Scientist: What surface does this minibinder cover on its target, a response regulator from Comamonadaceae?

The target sequence is MPNRQNPPLNLRALPDPQRAKPCVLVVDDDASVTDLIALRLGPDFRVVGVNDPEEAVETALREQPGLILCDIDMPGLRGDEVAFALSQEPDTARIPLVYLSGLVSGESQELDGVFGEHQALPKSASADVLRARVAEALGLSSDD

The starting binder is PNRRLTKEERRLWIRLYRLWKRMAKRPPELEEMKRKGEEAKKSPDFTELVEEIFREIEERLRQ

Colleague: It covers a mostly helical surface where the target's hydrophobic Val57, Leu61, Leu77, Phe84 and Ala85 lie among acidic residues, including Glu58, Asp80, Glu81 and Glu89. The binder's first helix supplies most of the contact. All structures and outcomes here are computed, not measured.

Scientist: In that helix, Ile14 rests on target Leu77, Glu81 and Ala85, and Trp20 on target Phe84 and Phe115. What about isoleucine 14 to arginine with tryptophan 20 to phenylalanine?

Colleague: Predicted binding is greatly reduced, and no reliable complex emerges. Burying a charge and shrinking an aromatic ring could both contribute.

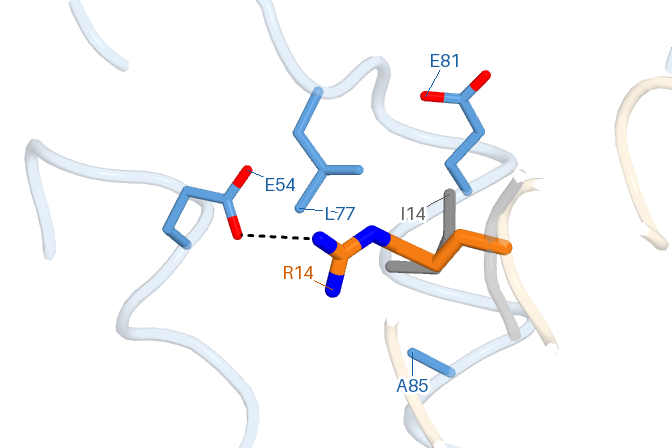
Isoleucine 14 to arginine, with the old side chain gray, the new one orange, and target Leu77, Glu81 and Ala85 blue. The close-ups each come from a single predicted structure, whose polar contacts are dashed; the description keeps to bonds found in a majority of the models.

Scientist: Binder Lys21 forms salt bridges with target Asp80 and Glu81, while second-helix Lys34 touches target Phe115. How does lysine 21 to tyrosine with lysine 34 to arginine fare?

Colleague: Predicted affinity falls sharply, leaving the binder's placement uncertain. Losing a positive charge beside those acids may matter, but the replacements aren't separated.

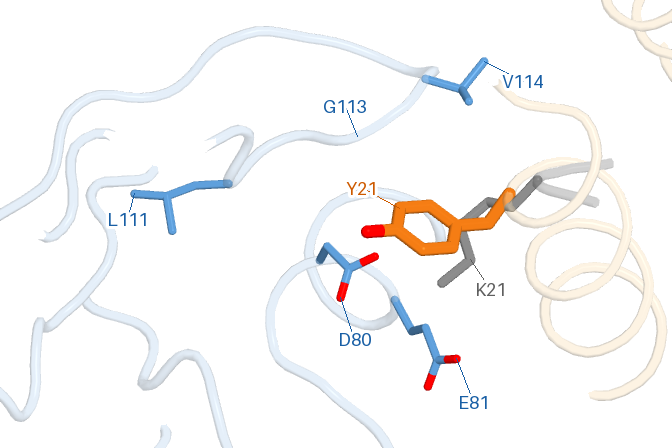
Lysine 21 to tyrosine, near target Asp80 and Glu81.

Scientist: Take arginine 4 to leucine with tryptophan 13 to serine. Arg4, in the opening loop, contacts target Leu61; first-helix Trp13 lies against target Phe84 and hydrogen-bonds to Gln88.

Colleague: The pair is computed to be strongly unfavorable, with no dependable arrangement. Serine probably cannot fill the space tryptophan leaves, though either replacement could be responsible.

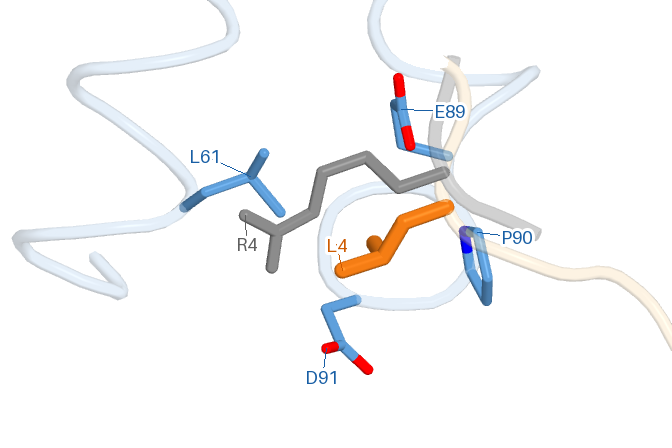
Arginine 4 to leucine, near target Leu61 and Asp91.

Scientist: And leucine 5 to phenylalanine? This loop residue makes a backbone hydrogen bond to target Glu89.

Colleague: Predicted binding is improved, so this mutant becomes the parent, the design that further replacements build on. Phe5 keeps the bond and also packs against Glu89, which may outweigh binder Lys41 losing its bond to the target's Gln88 backbone.

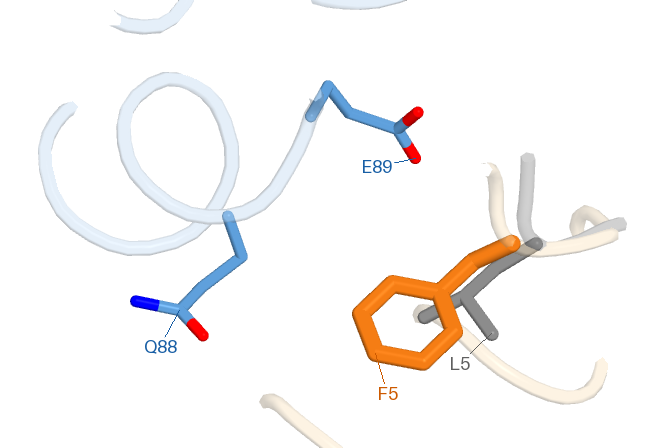
Leucine 5 to phenylalanine, near target Gln88 and Glu89.

Scientist: Second-helix Lys41 still hydrogen-bonds to target Gln88. What does lysine 41 to glutamine do?

Colleague: The modelled interface deteriorates markedly. Glutamine bonds to Gln88 too, but binder Trp13 stops doing so, while binder Tyr17 and Lys34 gain contact with target Val114. Perhaps lysine supports a better seating against this acidic target.

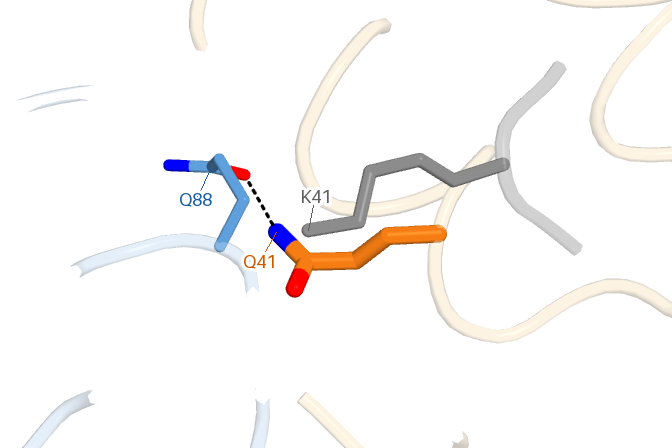
Lysine 41 to glutamine, near target Gln88.

Scientist: First-helix Tyr17 hydrogen-bonds to target Asp80 and lies against it, Glu81 and Phe84. What about tyrosine 17 to valine?

Colleague: That is predicted to destabilize the complex severely, and its geometry becomes unclear. Valine has neither ring nor hydroxyl, so it presumably loses both packing and bonding.

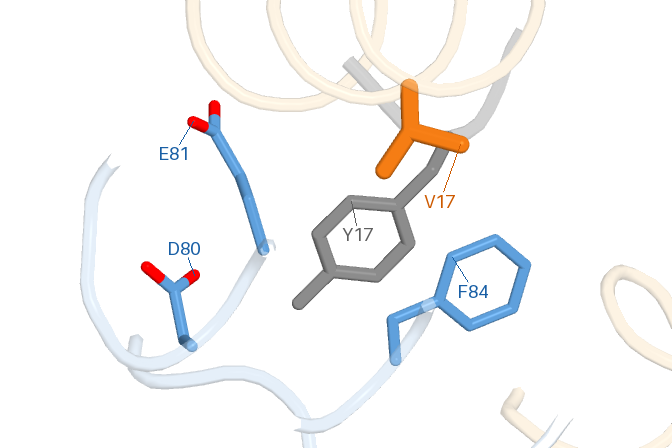
Tyrosine 17 to valine, near target Asp80, Glu81 and Phe84.

Scientist: Consider phenylalanine 5 to leucine, against target Glu89, plus lysine 21 to glutamine, at the salt bridges to target Asp80 and Glu81.

Colleague: Predicted affinity falls. Binder Lys41 regains its bond to the Gln88 backbone, but Leu5 loses the Glu89 packing and Gln21 only grazes target Asp80 and Asp112. Both losses plausibly contribute.

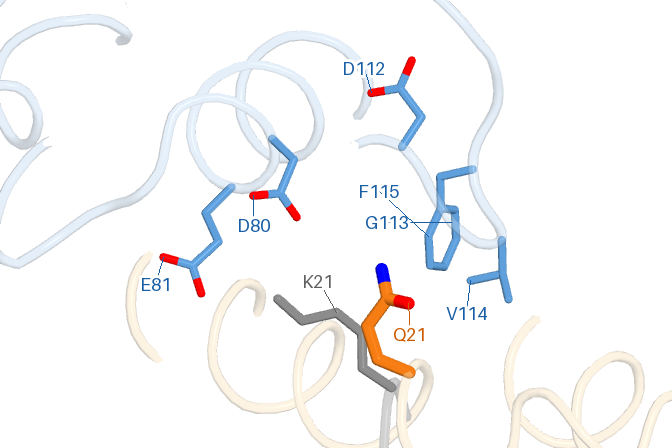
Lysine 21 to glutamine, near target Asp80, Glu81 and Asp112.

Scientist: First-helix Lys7 pairs with target Glu55 and touches Glu58; Ile14 covers target Leu77, Glu81 and Ala85. What of lysine 7 to proline with isoleucine 14 to phenylalanine?

Colleague: Predicted binding is much reduced, with no trustworthy placement. Proline removes a charge and may disturb the helix, while phenylalanine may be too bulky.

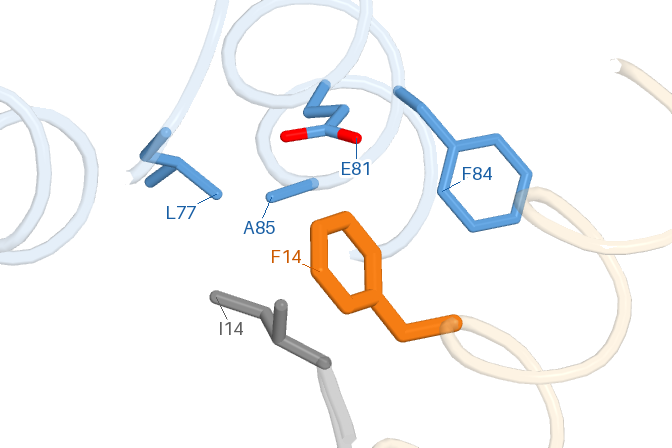
Isoleucine 14 to phenylalanine, near target Leu77, Glu81, Phe84 and Ala85.

Scientist: Suppose arginine 4 to leucine, beside target Leu61, accompanies arginine 10 to histidine. First-helix Arg10 lies across target Val57 and Ala85 and forms salt bridges with Glu58 and Glu89.

Colleague: This mutant is computed to be highly unfavorable and has no convincing bound structure. Shorter, mostly neutral histidine probably cannot bridge those glutamates, although Leu4 may share the blame.

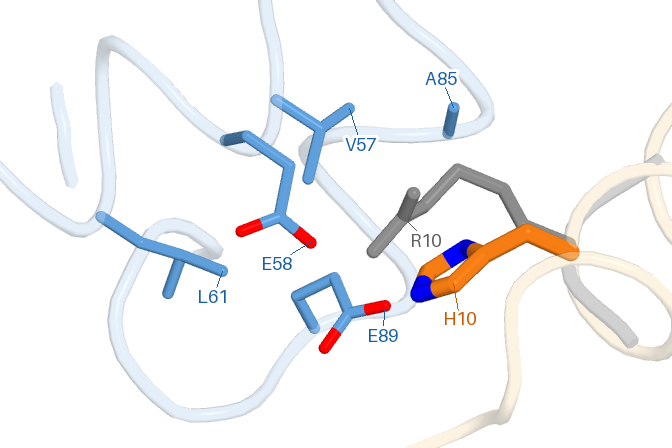
Arginine 10 to histidine, overlaid on the parent's pose, near target Glu58 and Glu89.

Scientist: What about asparagine 2 to proline, where the binder's loop just brushes target Pro90?

Colleague: Predicted binding is essentially unchanged, and the parent stays. Proline's contact is equally faint, which may explain that. Binder Phe5 loses its Glu89 packing and Lys21 nears the like-charged target Arg78, without evident net cost.

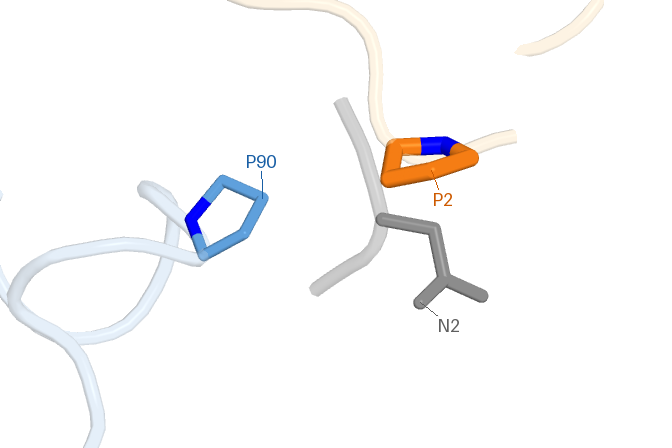
Asparagine 2 to proline, near target Pro90.

Scientist: And arginine 10 to isoleucine with arginine 18 to lysine? Arg10 bridges target Glu58 and Glu89; first-helix Arg18 pairs with target Glu81 and hydrogen-bonds to the Gly76 backbone.

Colleague: Predicted affinity falls steeply, and the binder cannot be placed reliably. Isoleucine cannot form salt bridges, and lysine may not reproduce arginine's branched hydrogen bonding.

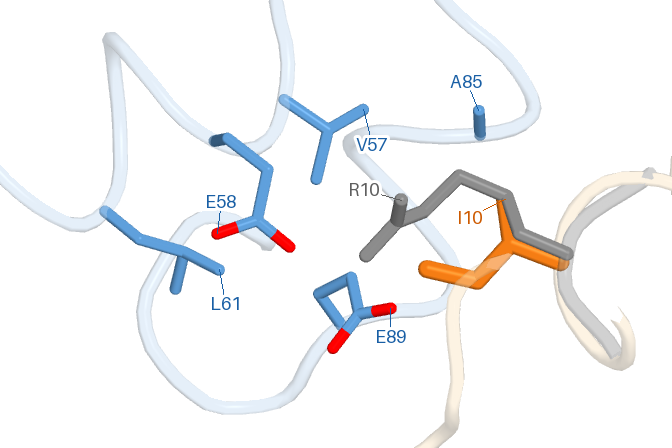
Arginine 10 to isoleucine, overlaid on the parent's pose, near target Val57, Glu58 and Glu89.

Scientist: How about phenylalanine 5 to tyrosine, at the ring resting on target Glu89?

Colleague: The modelled interface deteriorates greatly. Tyr5 keeps the Glu89 contacts and adds target Gln88, and binder Tyr17 and Lys34 reach target Val114. However, binder Trp13 loses its Gln88 bond and Ile14 leaves target Ala85, so accommodating the hydroxyl may shift the helix.

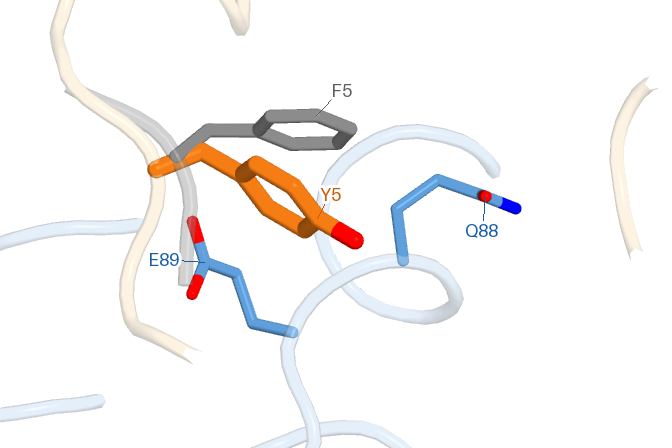
Phenylalanine 5 to tyrosine, near target Gln88 and Glu89.

Scientist: In the same loop, Arg3 skims target Gln88, Glu89 and Pro90. What if arginine 3 to alanine joins phenylalanine 5 to isoleucine?

Colleague: Predicted binding is reduced. Ala3 makes little contact, and Ile5 keeps the backbone bond but leans on Gln88 instead of Glu89. Binder Lys7 and Arg11 lose salt bridges to target Glu55 and Glu54, and Trp13 its Gln88 bond, suggesting that the loop influences how the helix sits.

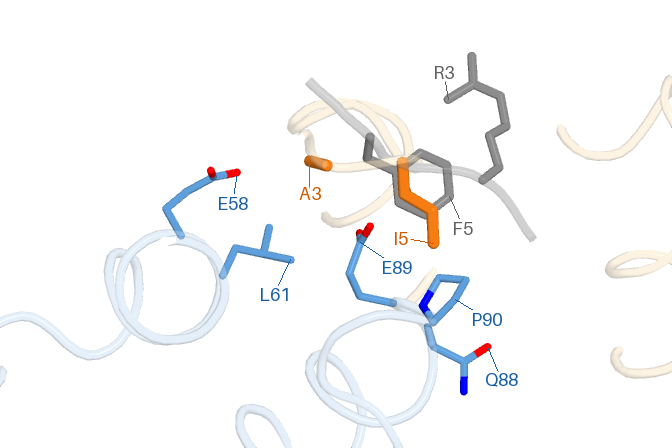
Phenylalanine 5 to isoleucine and arginine 3 to alanine, near target Gln88, Glu89 and Pro90.

Scientist: What about arginine 3 to leucine, at that light contact, with arginine 10 to leucine, between target Glu58 and Glu89?

Colleague: Together they are predicted to destabilize the complex greatly, leaving no clear binding mode. Losing Arg10's salt bridges seems the likelier cause.

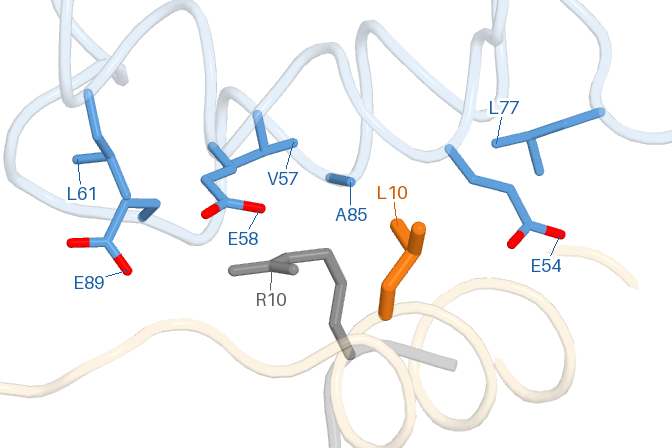
Arginine 10 to leucine, near target Val57, Glu58, Ala85 and Glu89.

Scientist: Binder Arg18 and Lys21 both pair with target Glu81, and Lys21 also with Asp80. What follows from arginine 18 to glutamate with lysine 21 to glutamine?

Colleague: Predicted affinity falls a long way, and the contacts become uncertain. The earlier mutant with Gln21 retains a defined complex, so repulsion between binder Glu18 and target Glu81 is a reasonable suspect.

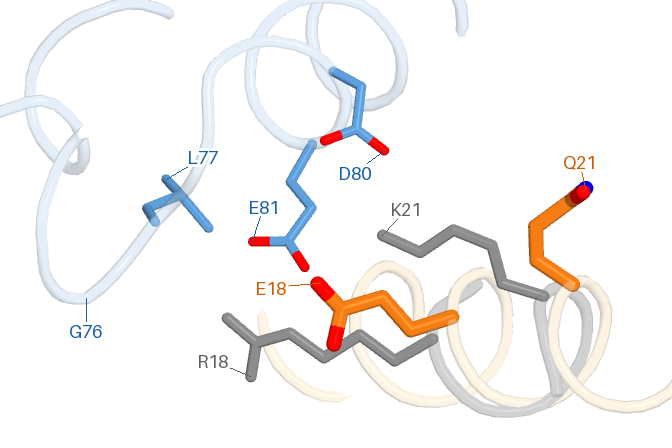
Arginine 18 to glutamate and lysine 21 to glutamine, overlaid on the parent's pose, near target Gly76, Asp80 and Glu81.

Scientist: Take asparagine 2 to proline, lightly touching target Pro90, with phenylalanine 54 to isoleucine, a third-helix position without persistent target contact.

Colleague: The modelled interface improves, and this becomes the parent. Pro2 now packs against Pro90, while Ile54 stays off the interface. Since proline alone makes little difference, Ile54 or the combination probably helps, perhaps through the binder's internal packing.

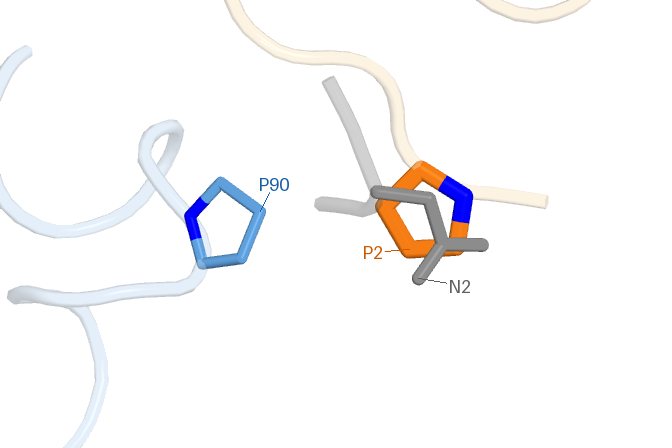
Asparagine 2 to proline, beside target Pro90.

Scientist: Binder Lys7 now only grazes target Glu58, while Tyr17 contacts target Asp80, Glu81, Phe84 and Phe115. What about lysine 7 to glycine with tyrosine 17 to alanine?

Colleague: That is computed to be very unfavorable, with no credible placement. Removing the tyrosine probably costs much, as with valine, and glycine may loosen the helix.

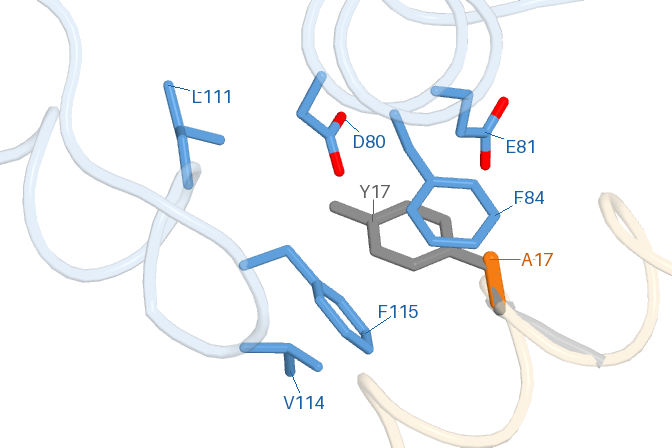
Tyrosine 17 to alanine, overlaid on the parent's pose, near target Asp80, Glu81 and Phe84.

Scientist: And arginine 10 to leucine alone, where arginine meets target Val57, Glu58, Ala85 and Glu89?

Colleague: Predicted binding is sharply reduced. Leu10 retains only the Ala85 contact, suggesting that hydrophobic packing cannot substitute for arginine's reach and charge.

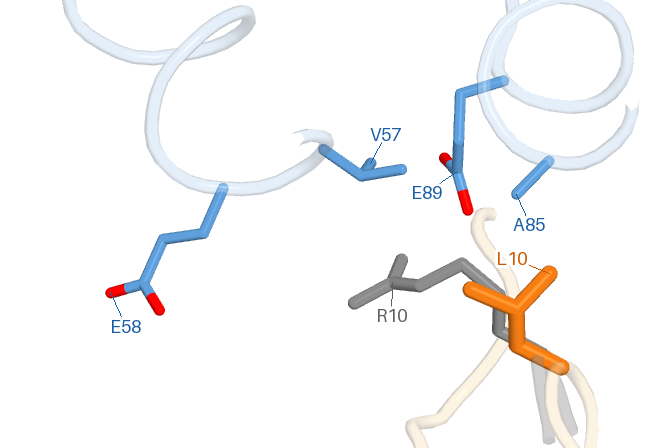
Arginine 10 to leucine, beside target Val57, Glu58, Ala85 and Glu89.

Scientist: What about lysine 25 to glycine, in a loop, with isoleucine 53 to leucine, in the third helix? Neither residue consistently touches the target.

Colleague: Predicted affinity rises, and both replacements are kept. Neither new residue makes lasting contact, but second-helix Leu30 and Met33 now meet target Phe84, and Lys34 makes a backbone hydrogen bond to target Gln88. Binder Trp20 leaves Phe84, while target Glu81 loses Arg18's packing and Lys21's salt bridge. A more flexible loop or a repacked core might bring the second helix closer.

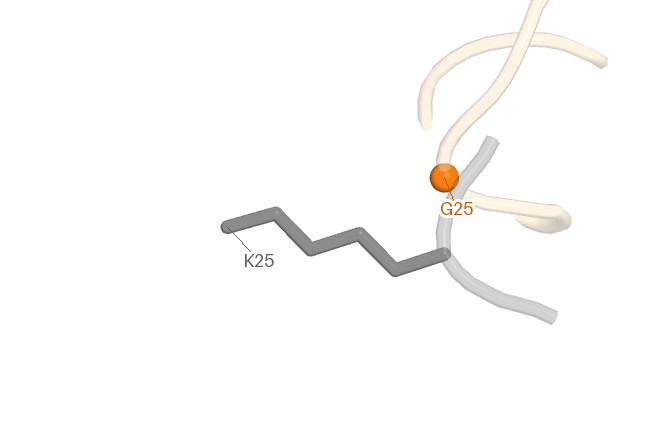
Lysine 25 to glycine, with no target residue near enough to show.

Scientist: Which design is best overall?

Colleague: That mutant, with predicted binding greatly improved over the start. It carries Pro2, Phe5, Gly25, Leu53 and Ile54.

Its sequence is PPRRFTKEERRLWIRLYRLWKRMAGRPPELEEMKRKGEEAKKSPDFTELVEELIREIEERLRQ

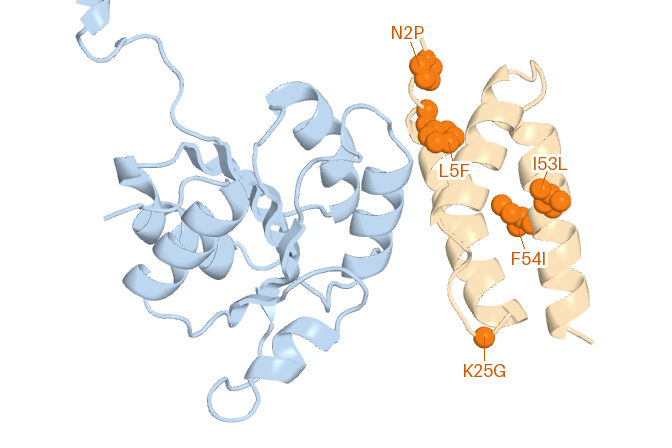
The final complex, with the target pale blue, the binder pale orange and side chains that differ from the start as orange spheres.

Scientist: So what does this target want from a binder?

Colleague: The predictions favor positive side chains reaching its acids, around snug hydrophobic packing. Single replacements make the clearest case for binder Arg10 between target Glu58 and Glu89, Tyr17 against Asp80 and Phe84, Phe5 against Glu89, and lysine over glutamine at position 41. Aromatic Trp13, aliphatic Ile14 and positive Arg18 and Lys21 also appear useful, though that evidence comes from paired replacements. Binder positions outside the interface may offer further gains.

The predictions disfavor removing the long, charged side chain at binder position 10, shrinking Tyr17 or adding a hydroxyl to Phe5. Less certainly, they argue against charge or extra bulk at position 14 and an acid at position 18.